Mutating a minibinder against a nuclear transport factor 2 family protein

The target is a nuclear transport factor 2 family protein from Actinomycetes: MADNMHHDKTAGDDRKEFQALLDDWAAAIVANDADRIASFAEPDWELVTPESGPVPLDRFLDAVRSGNLTHSDMTFDVLSVRRHGALTSVVAHGTNHGQWNGAPFRADEWVTEIFVRRDGRWSCALSALTPNTAGRAADV

Our first baseline is this minibinder: MSESESVKEFVLKIYREVFREMEEEGVDPFDDEKMFRKVLRKILKAHGLDPEDAEEIERAVLELLEMAESGAVLYMLLFES

In silico complex, binder last:
């Protein structure tokens, strides 16, 4: 029965949907569960980093599986969701703490995600990170 | 043992020690660079390095702290093997 599909899928409904999606992905990352992390992404997903450029999914997952990369907290605040046919772009403010080979790091960044519709789900094809320098200005 | 690999491992070891000590005191090292520098100097003094080596290691550790706020991928590139 699909007679309630007349409900307006507004920007607010999309924002809540992608907020929940990113919260779930963050939970998988904080669990350091490589298979669960992978379930949110296309096989050819890349993470575009400000210092290293694109990091492919397999390389990211290898770091998680080896225990070399861990995250201890991660928070997203979805700022915008824009649908473009079968693609959806999401911009969020992201913060996290983690470790690389036991060396702690922290990130505070603008996150851009490109999602594609895949088998009735949103699957991430590309993530890009932009360092957040606005915090320095907020100190005034 | 190669000097460059030994130095990188030592820098990482010291970095971890400072984080461990500050976190045991309930302080996020990313929020208090002045305390980070103080604890770092204390830890380096305990390792008995001559002054020039201690200064070089201190500089490298502080550079890591600055870079570590760029995220996990930066660390993978600096210390990948």

Every structure and effect described here comes from a computed prediction of the interface, not from measurement.

1. We begin by changing the binder's leucine 12 to isoleucine, phenylalanine 30 to arginine and serine 70 to aspartate. The mutant ranks far worse and cannot be placed reliably. Phe30 normally rests against target Pro104, Phe105 and Arg106, so arginine may trade aromatic packing for charge repulsion.

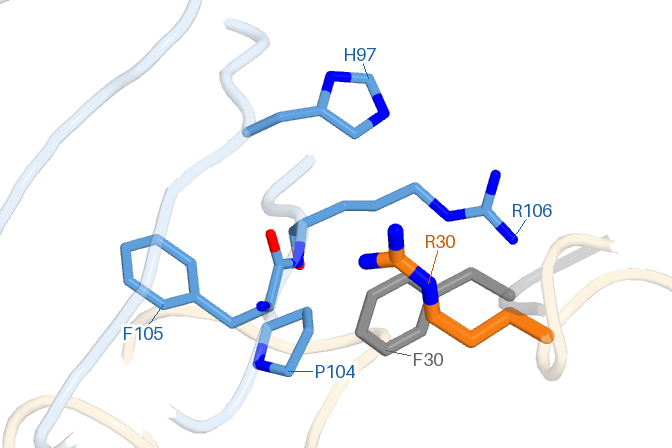
Phenylalanine 30 (gray) to arginine (orange), with target Pro104, Phe105 and Arg106 (blue). Throughout, dashed lines are the polar contacts of just the one model drawn; the description keeps to bonds found in a majority of the models.

2. Next come phenylalanine 30 to tyrosine, aspartate 31 to histidine and glycine 71 to proline. Predicted affinity decreases sharply, and the pose is again uncertain. Removing Asp31's salt bridge to target Arg106 is one possible cause, and stiffening a loop with proline is another.

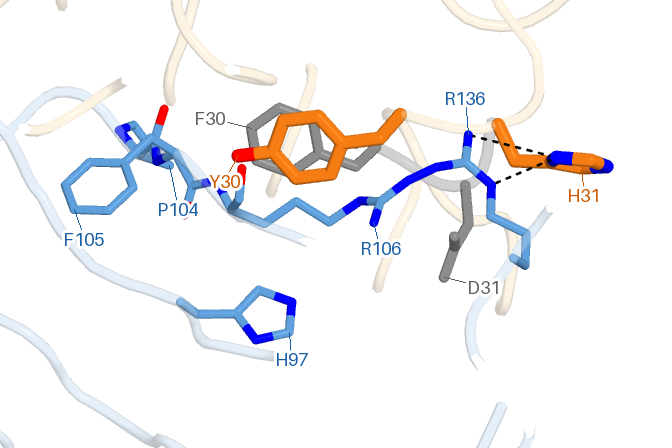
Phenylalanine 30 to tyrosine and aspartate 31 to histidine, near target Phe105 and Arg106.

3. With glutamate 33 to proline and alanine 68 to methionine, the binder is predicted to bind better, and this becomes the baseline. Pro33 gains a contact with target Asp139, and binder Glu69 adds a backbone hydrogen bond to target Arg136. Met68 keeps alanine's contacts with target Phe105 and the Arg106 backbone. Either mutation could be responsible.

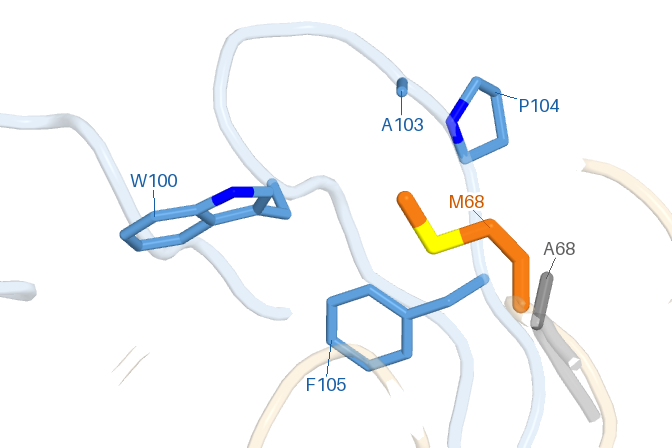
Alanine 68 to methionine, beside target Trp100, Ala103 and Phe105.

4. Changing glutamate 69 to valine and phenylalanine 79 to tyrosine is predicted to be damaging. Valine still touches target Arg136 but cannot replace glutamate's salt bridge to target Arg106, which may explain the loss. Position 79 gives up only a faint contact, and the pose shifts.

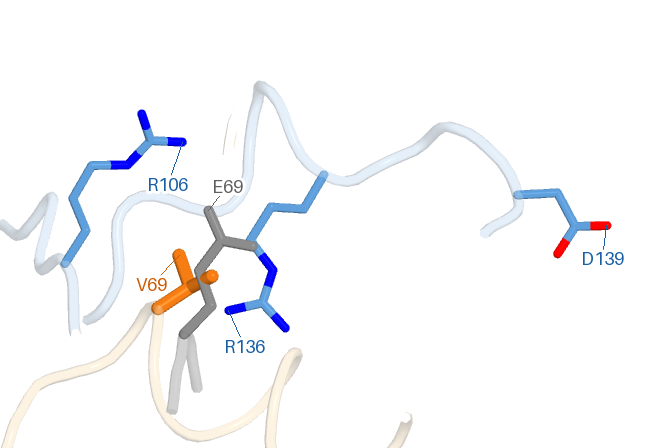
Glutamate 69 to valine, with target Arg106 and Arg136.

5. Now take phenylalanine 19 to valine, aspartate 31 to leucine and phenylalanine 79 to tyrosine. This ranks far worse. Val19 still meets target Pro104, but target Arg106 loses its salt bridges to binder positions 31 and 69 and its hydrogen bond to the Phe30 backbone. That arginine appears to need its polar partners.

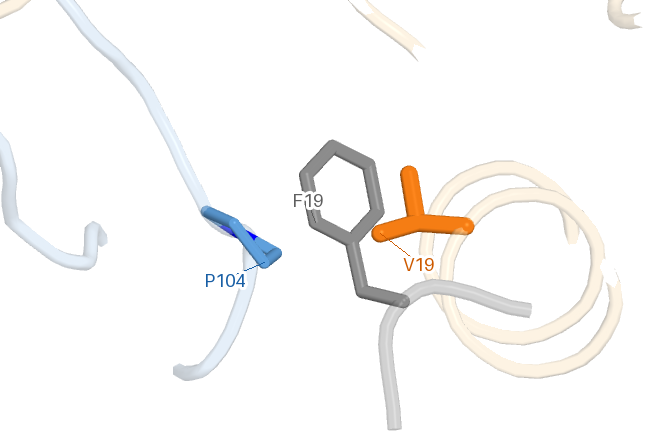
Phenylalanine 19 to valine, beside target Pro104.

6. Phenylalanine 19 to asparagine, with leucine 78 to lysine, decreases predicted affinity. The pose shifts, though position 19 stays against target Pro104. Leu78 lies on target Ser52 and Val55, whereas lysine finds no lasting partner, perhaps because its charge is better accommodated in water.

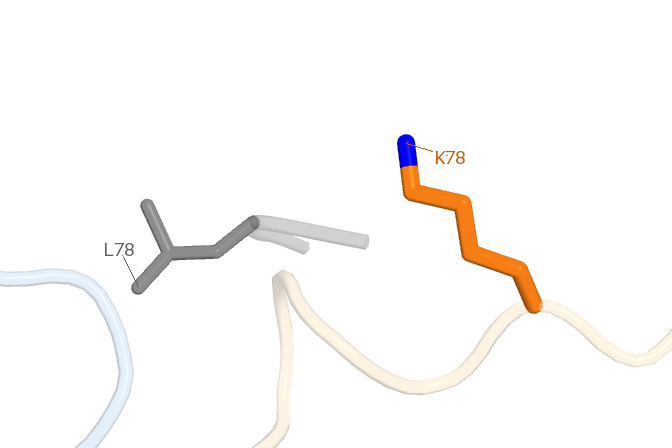
Leucine 78 to lysine, with the old binder overlaid on the new pose.

7. Phenylalanine 79 to histidine and glutamate 80 to leucine are predicted to be tolerated, leaving the baseline unchanged. Phe79 only grazes target Arg59, so there seems little to lose, and leucine takes over glutamate's packing against target Trp100.

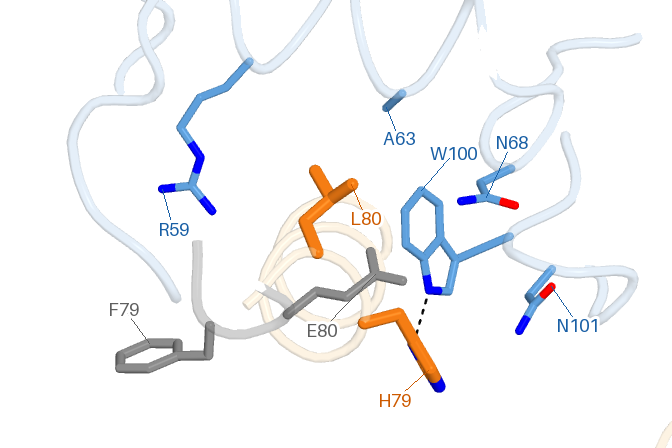
Phenylalanine 79 to histidine and glutamate 80 to leucine, near target Arg59 and Trp100.

8. A mutant combining proline 33 to tyrosine, serine 70 to histidine and methionine 76 to tyrosine ranks worse. In a shifted pose, His70 hydrogen-bonds to target Arg136 and the Arg106 backbone. However, position 33 leaves target Asp139 and binder Glu69 leaves Arg136, and the new bonds apparently do not compensate.

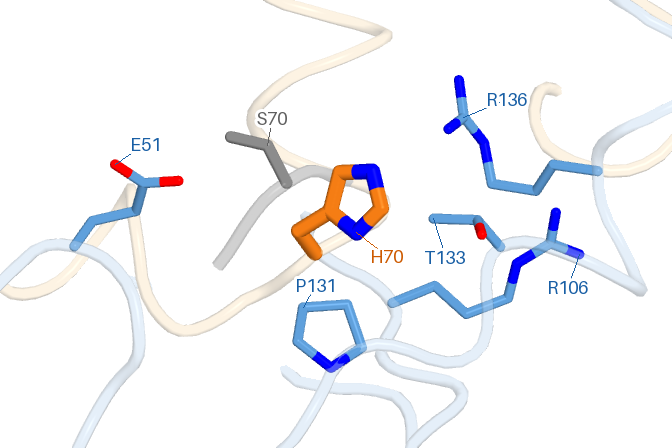
Serine 70 to histidine, with target Arg106 and Arg136.

9. Glutamate 3 to leucine, phenylalanine 19 to histidine and glutamate 80 to alanine leave predicted affinity about level, so we keep the baseline. Position 3 stays off the interface, and histidine's ring replaces phenylalanine's against target Pro104. Ala80 no longer reaches target Trp100, suggesting that this particular contact is dispensable.

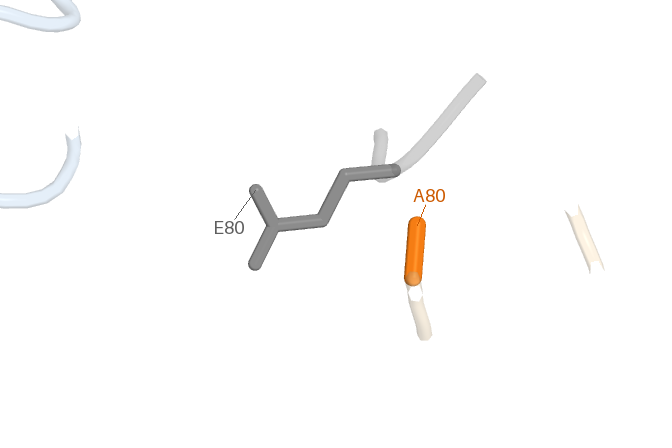
Glutamate 80 to alanine, with the old binder overlaid on the new pose.

10. Alanine 72 to glutamate, with serine 81 to asparagine, is predicted to be advantageous, and both enter the baseline. Where alanine has no stable contact, Glu72 hydrogen-bonds to target Thr49 and Ser52 and to the backbone of Glu51 and Ser52. This network plausibly outweighs repulsion from Glu51. Asn81 has no steady partner, although its effect is not tested separately.

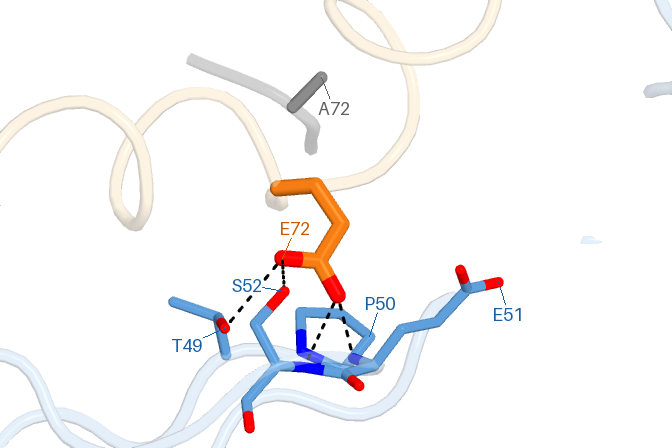
Alanine 72 to glutamate, beside target Thr49, Pro50, Glu51 and Ser52.

11. With glutamate 66 to arginine and valine 73 to isoleucine, the binder is predicted to bind worse. Neither residue at 66 engages the target. Ile73 loses valine's packing against target Trp100 and Phe105, and binder Glu72 loses hydrogen bonds, so the extra bulk may unseat their helix.

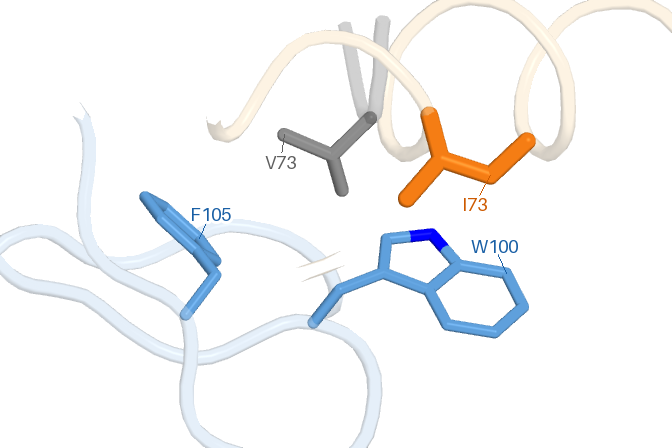
Valine 73 to isoleucine, with target Trp100 and Phe105.

12. Lysine 34 to leucine plus leucine 74 to phenylalanine ranks worse. Position 34 stays clear of the target. Leu74 touches target Leu69, while phenylalanine also reaches target Leu47, Thr49 and Phe60. Losses elsewhere may offset this, including binder Leu12's contact with target Trp100 and binder Glu72's bond to Thr49.

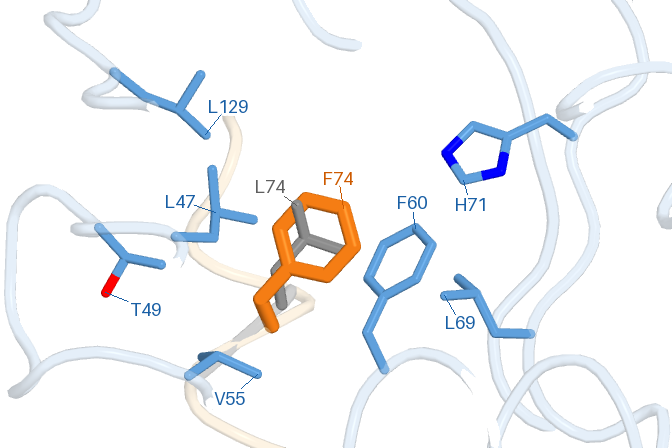
Leucine 74 to phenylalanine, among target Leu47, Thr49, Phe60 and Leu69.

13. For glutamate 69 to serine and methionine 76 to leucine, predicted affinity decreases. Leu76 gains packing against target Trp100, but the short, neutral serine gives up salt bridges to target Arg106 and Arg136. As with valine earlier, the missing negative charge is a likely cause.

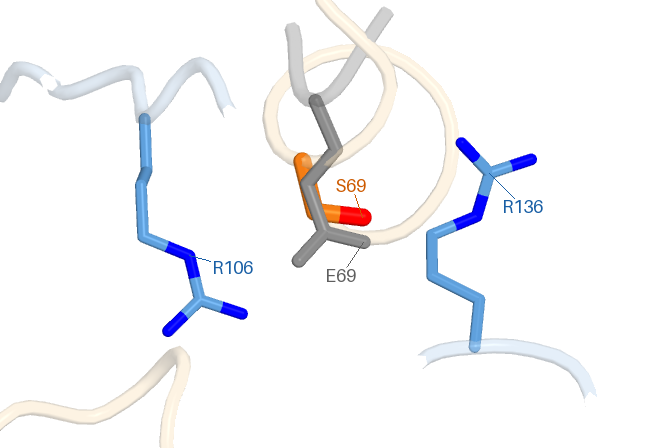
Glutamate 69 to serine, with target Arg106 and Arg136.

14. Now consider lysine 34 to leucine, glutamate 66 to arginine and leucine 74 to phenylalanine. Predicted affinity increases, and all three join the baseline. Arg66 forms a new salt bridge to target Glu51, while Phe74 settles among target Leu47, Phe60, Leu69, His71, Phe105 and Leu129. Only Arg66 distinguishes this from mutant 12, yet it finds no partner in mutant 11, so its benefit seems to depend on the accompanying mutations.

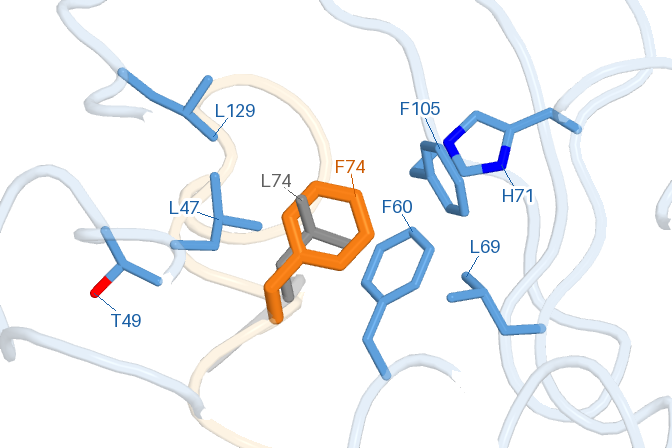
Leucine 74 to phenylalanine, among target Leu47, Phe60, Leu69, His71, Phe105 and Leu129.

15. Tyrosine 75 to threonine and leucine 77 to isoleucine are predicted to be very damaging together. Thr75 adds a hydrogen bond to target Ser52, and position 77 exchanges target Val55 and Phe60 for Leu69 and Trp100. The binder also loses Arg66's salt bridge and Glu72's bond to target Thr49. Both new side chains branch close to the backbone, which may suit this helix poorly.

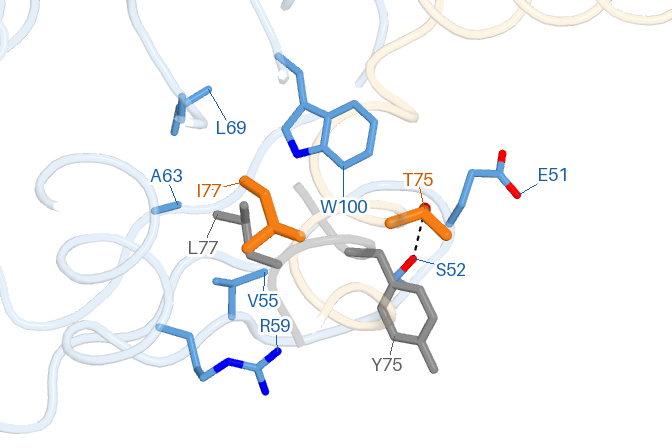
Tyrosine 75 to threonine and leucine 77 to isoleucine, near target Ser52, Val55 and Trp100.

16. The mutant with leucine 12 to arginine and methionine 76 to leucine ranks worse. Leu76 preserves contact with target Trp100, but Arg12 leaves that ring and merely brushes target Asn101. Binder Phe74 also parts from target Phe105, so poorer hydrophobic packing is a reasonable explanation.

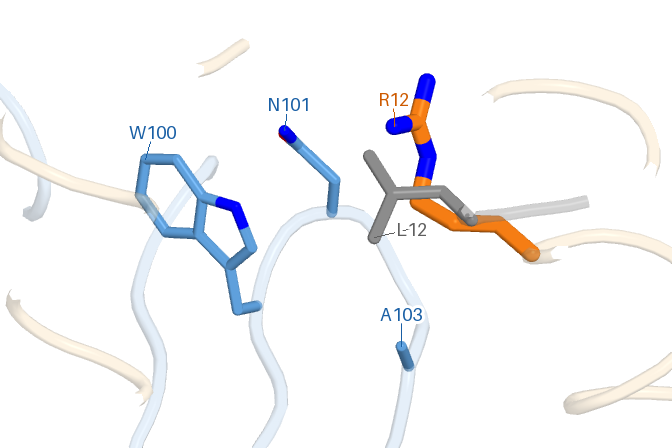
Leucine 12 to arginine, with target Trp100, Asn101 and Ala103.

17. With leucine 12 to tyrosine, tyrosine 15 to phenylalanine and phenylalanine 30 to histidine, the binder is predicted to bind far worse. Phe15 lacks the hydroxyl that lets tyrosine bond to the backbone of target Pro104, and the other mutations alter residues lying against target Trp100 and Phe105. No trustworthy pose emerges, so contacts cannot settle the cause.

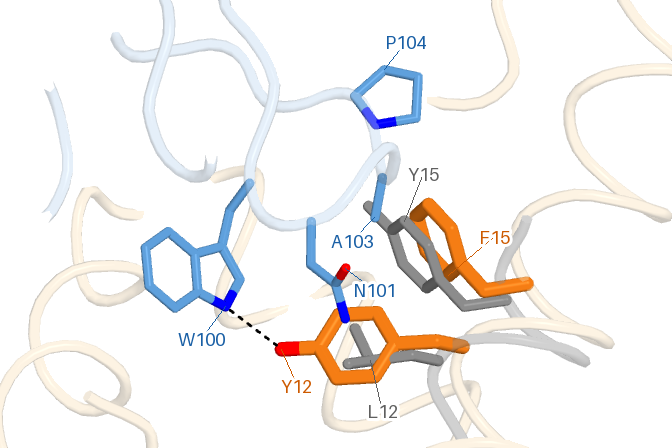
Leucine 12 to tyrosine and tyrosine 15 to phenylalanine, near target Trp100, Ala103 and Pro104.

The best design is mutant 14, which ranks far better than the start and carries Pro33, Leu34, Arg66, Met68, Glu72, Phe74 and Asn81: MSESESVKEFVLKIYREVFREMEEEGVDPFDDPLMFRKVLRKILKAHGLDPEDAEEIERAVLELLRMMESGEVFYMLLFEN

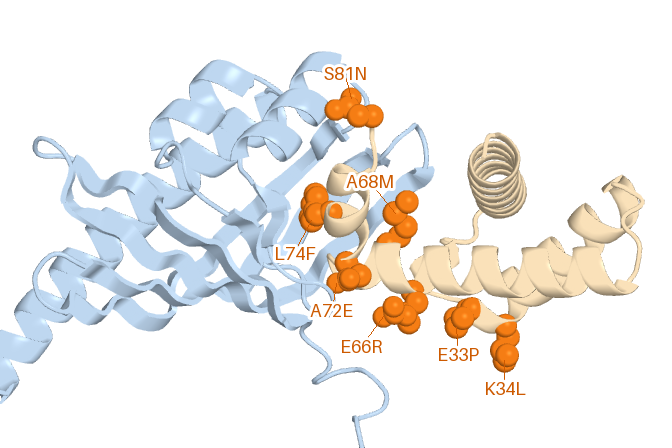
The final complex, with the target pale blue, the binder pale orange and mutated side chains as orange spheres.

So what does this target want? Along its stretch from Trp100 to Arg106, the predictions favor hydrophobic and aromatic packing from binder Leu12, Tyr15, Phe30, Met68 and Val73, with acids at binder positions 31 and 69 to pair with Arg106. At the target's loop from Thr49 to Ser52, they favor a hydrogen-bonding glutamate at binder position 72 and a positive charge at 66. Alongside that charge, they favor an aromatic ring at 74 and leucines at 77 and 78, covering the hydrophobic surface around target Val55 and Phe60.

Binder positions 3, 79 and 80 look permissive, and 19 accepts histidine. Because the mutations come in groups, the warnings are inferences: avoid replacing Phe30, removing the acids around target Arg106, putting positive charges at 12 or 78, or introducing isoleucine or threonine into the binder's last helix. Above all, the predictions favor new contacts that leave the main existing ones intact.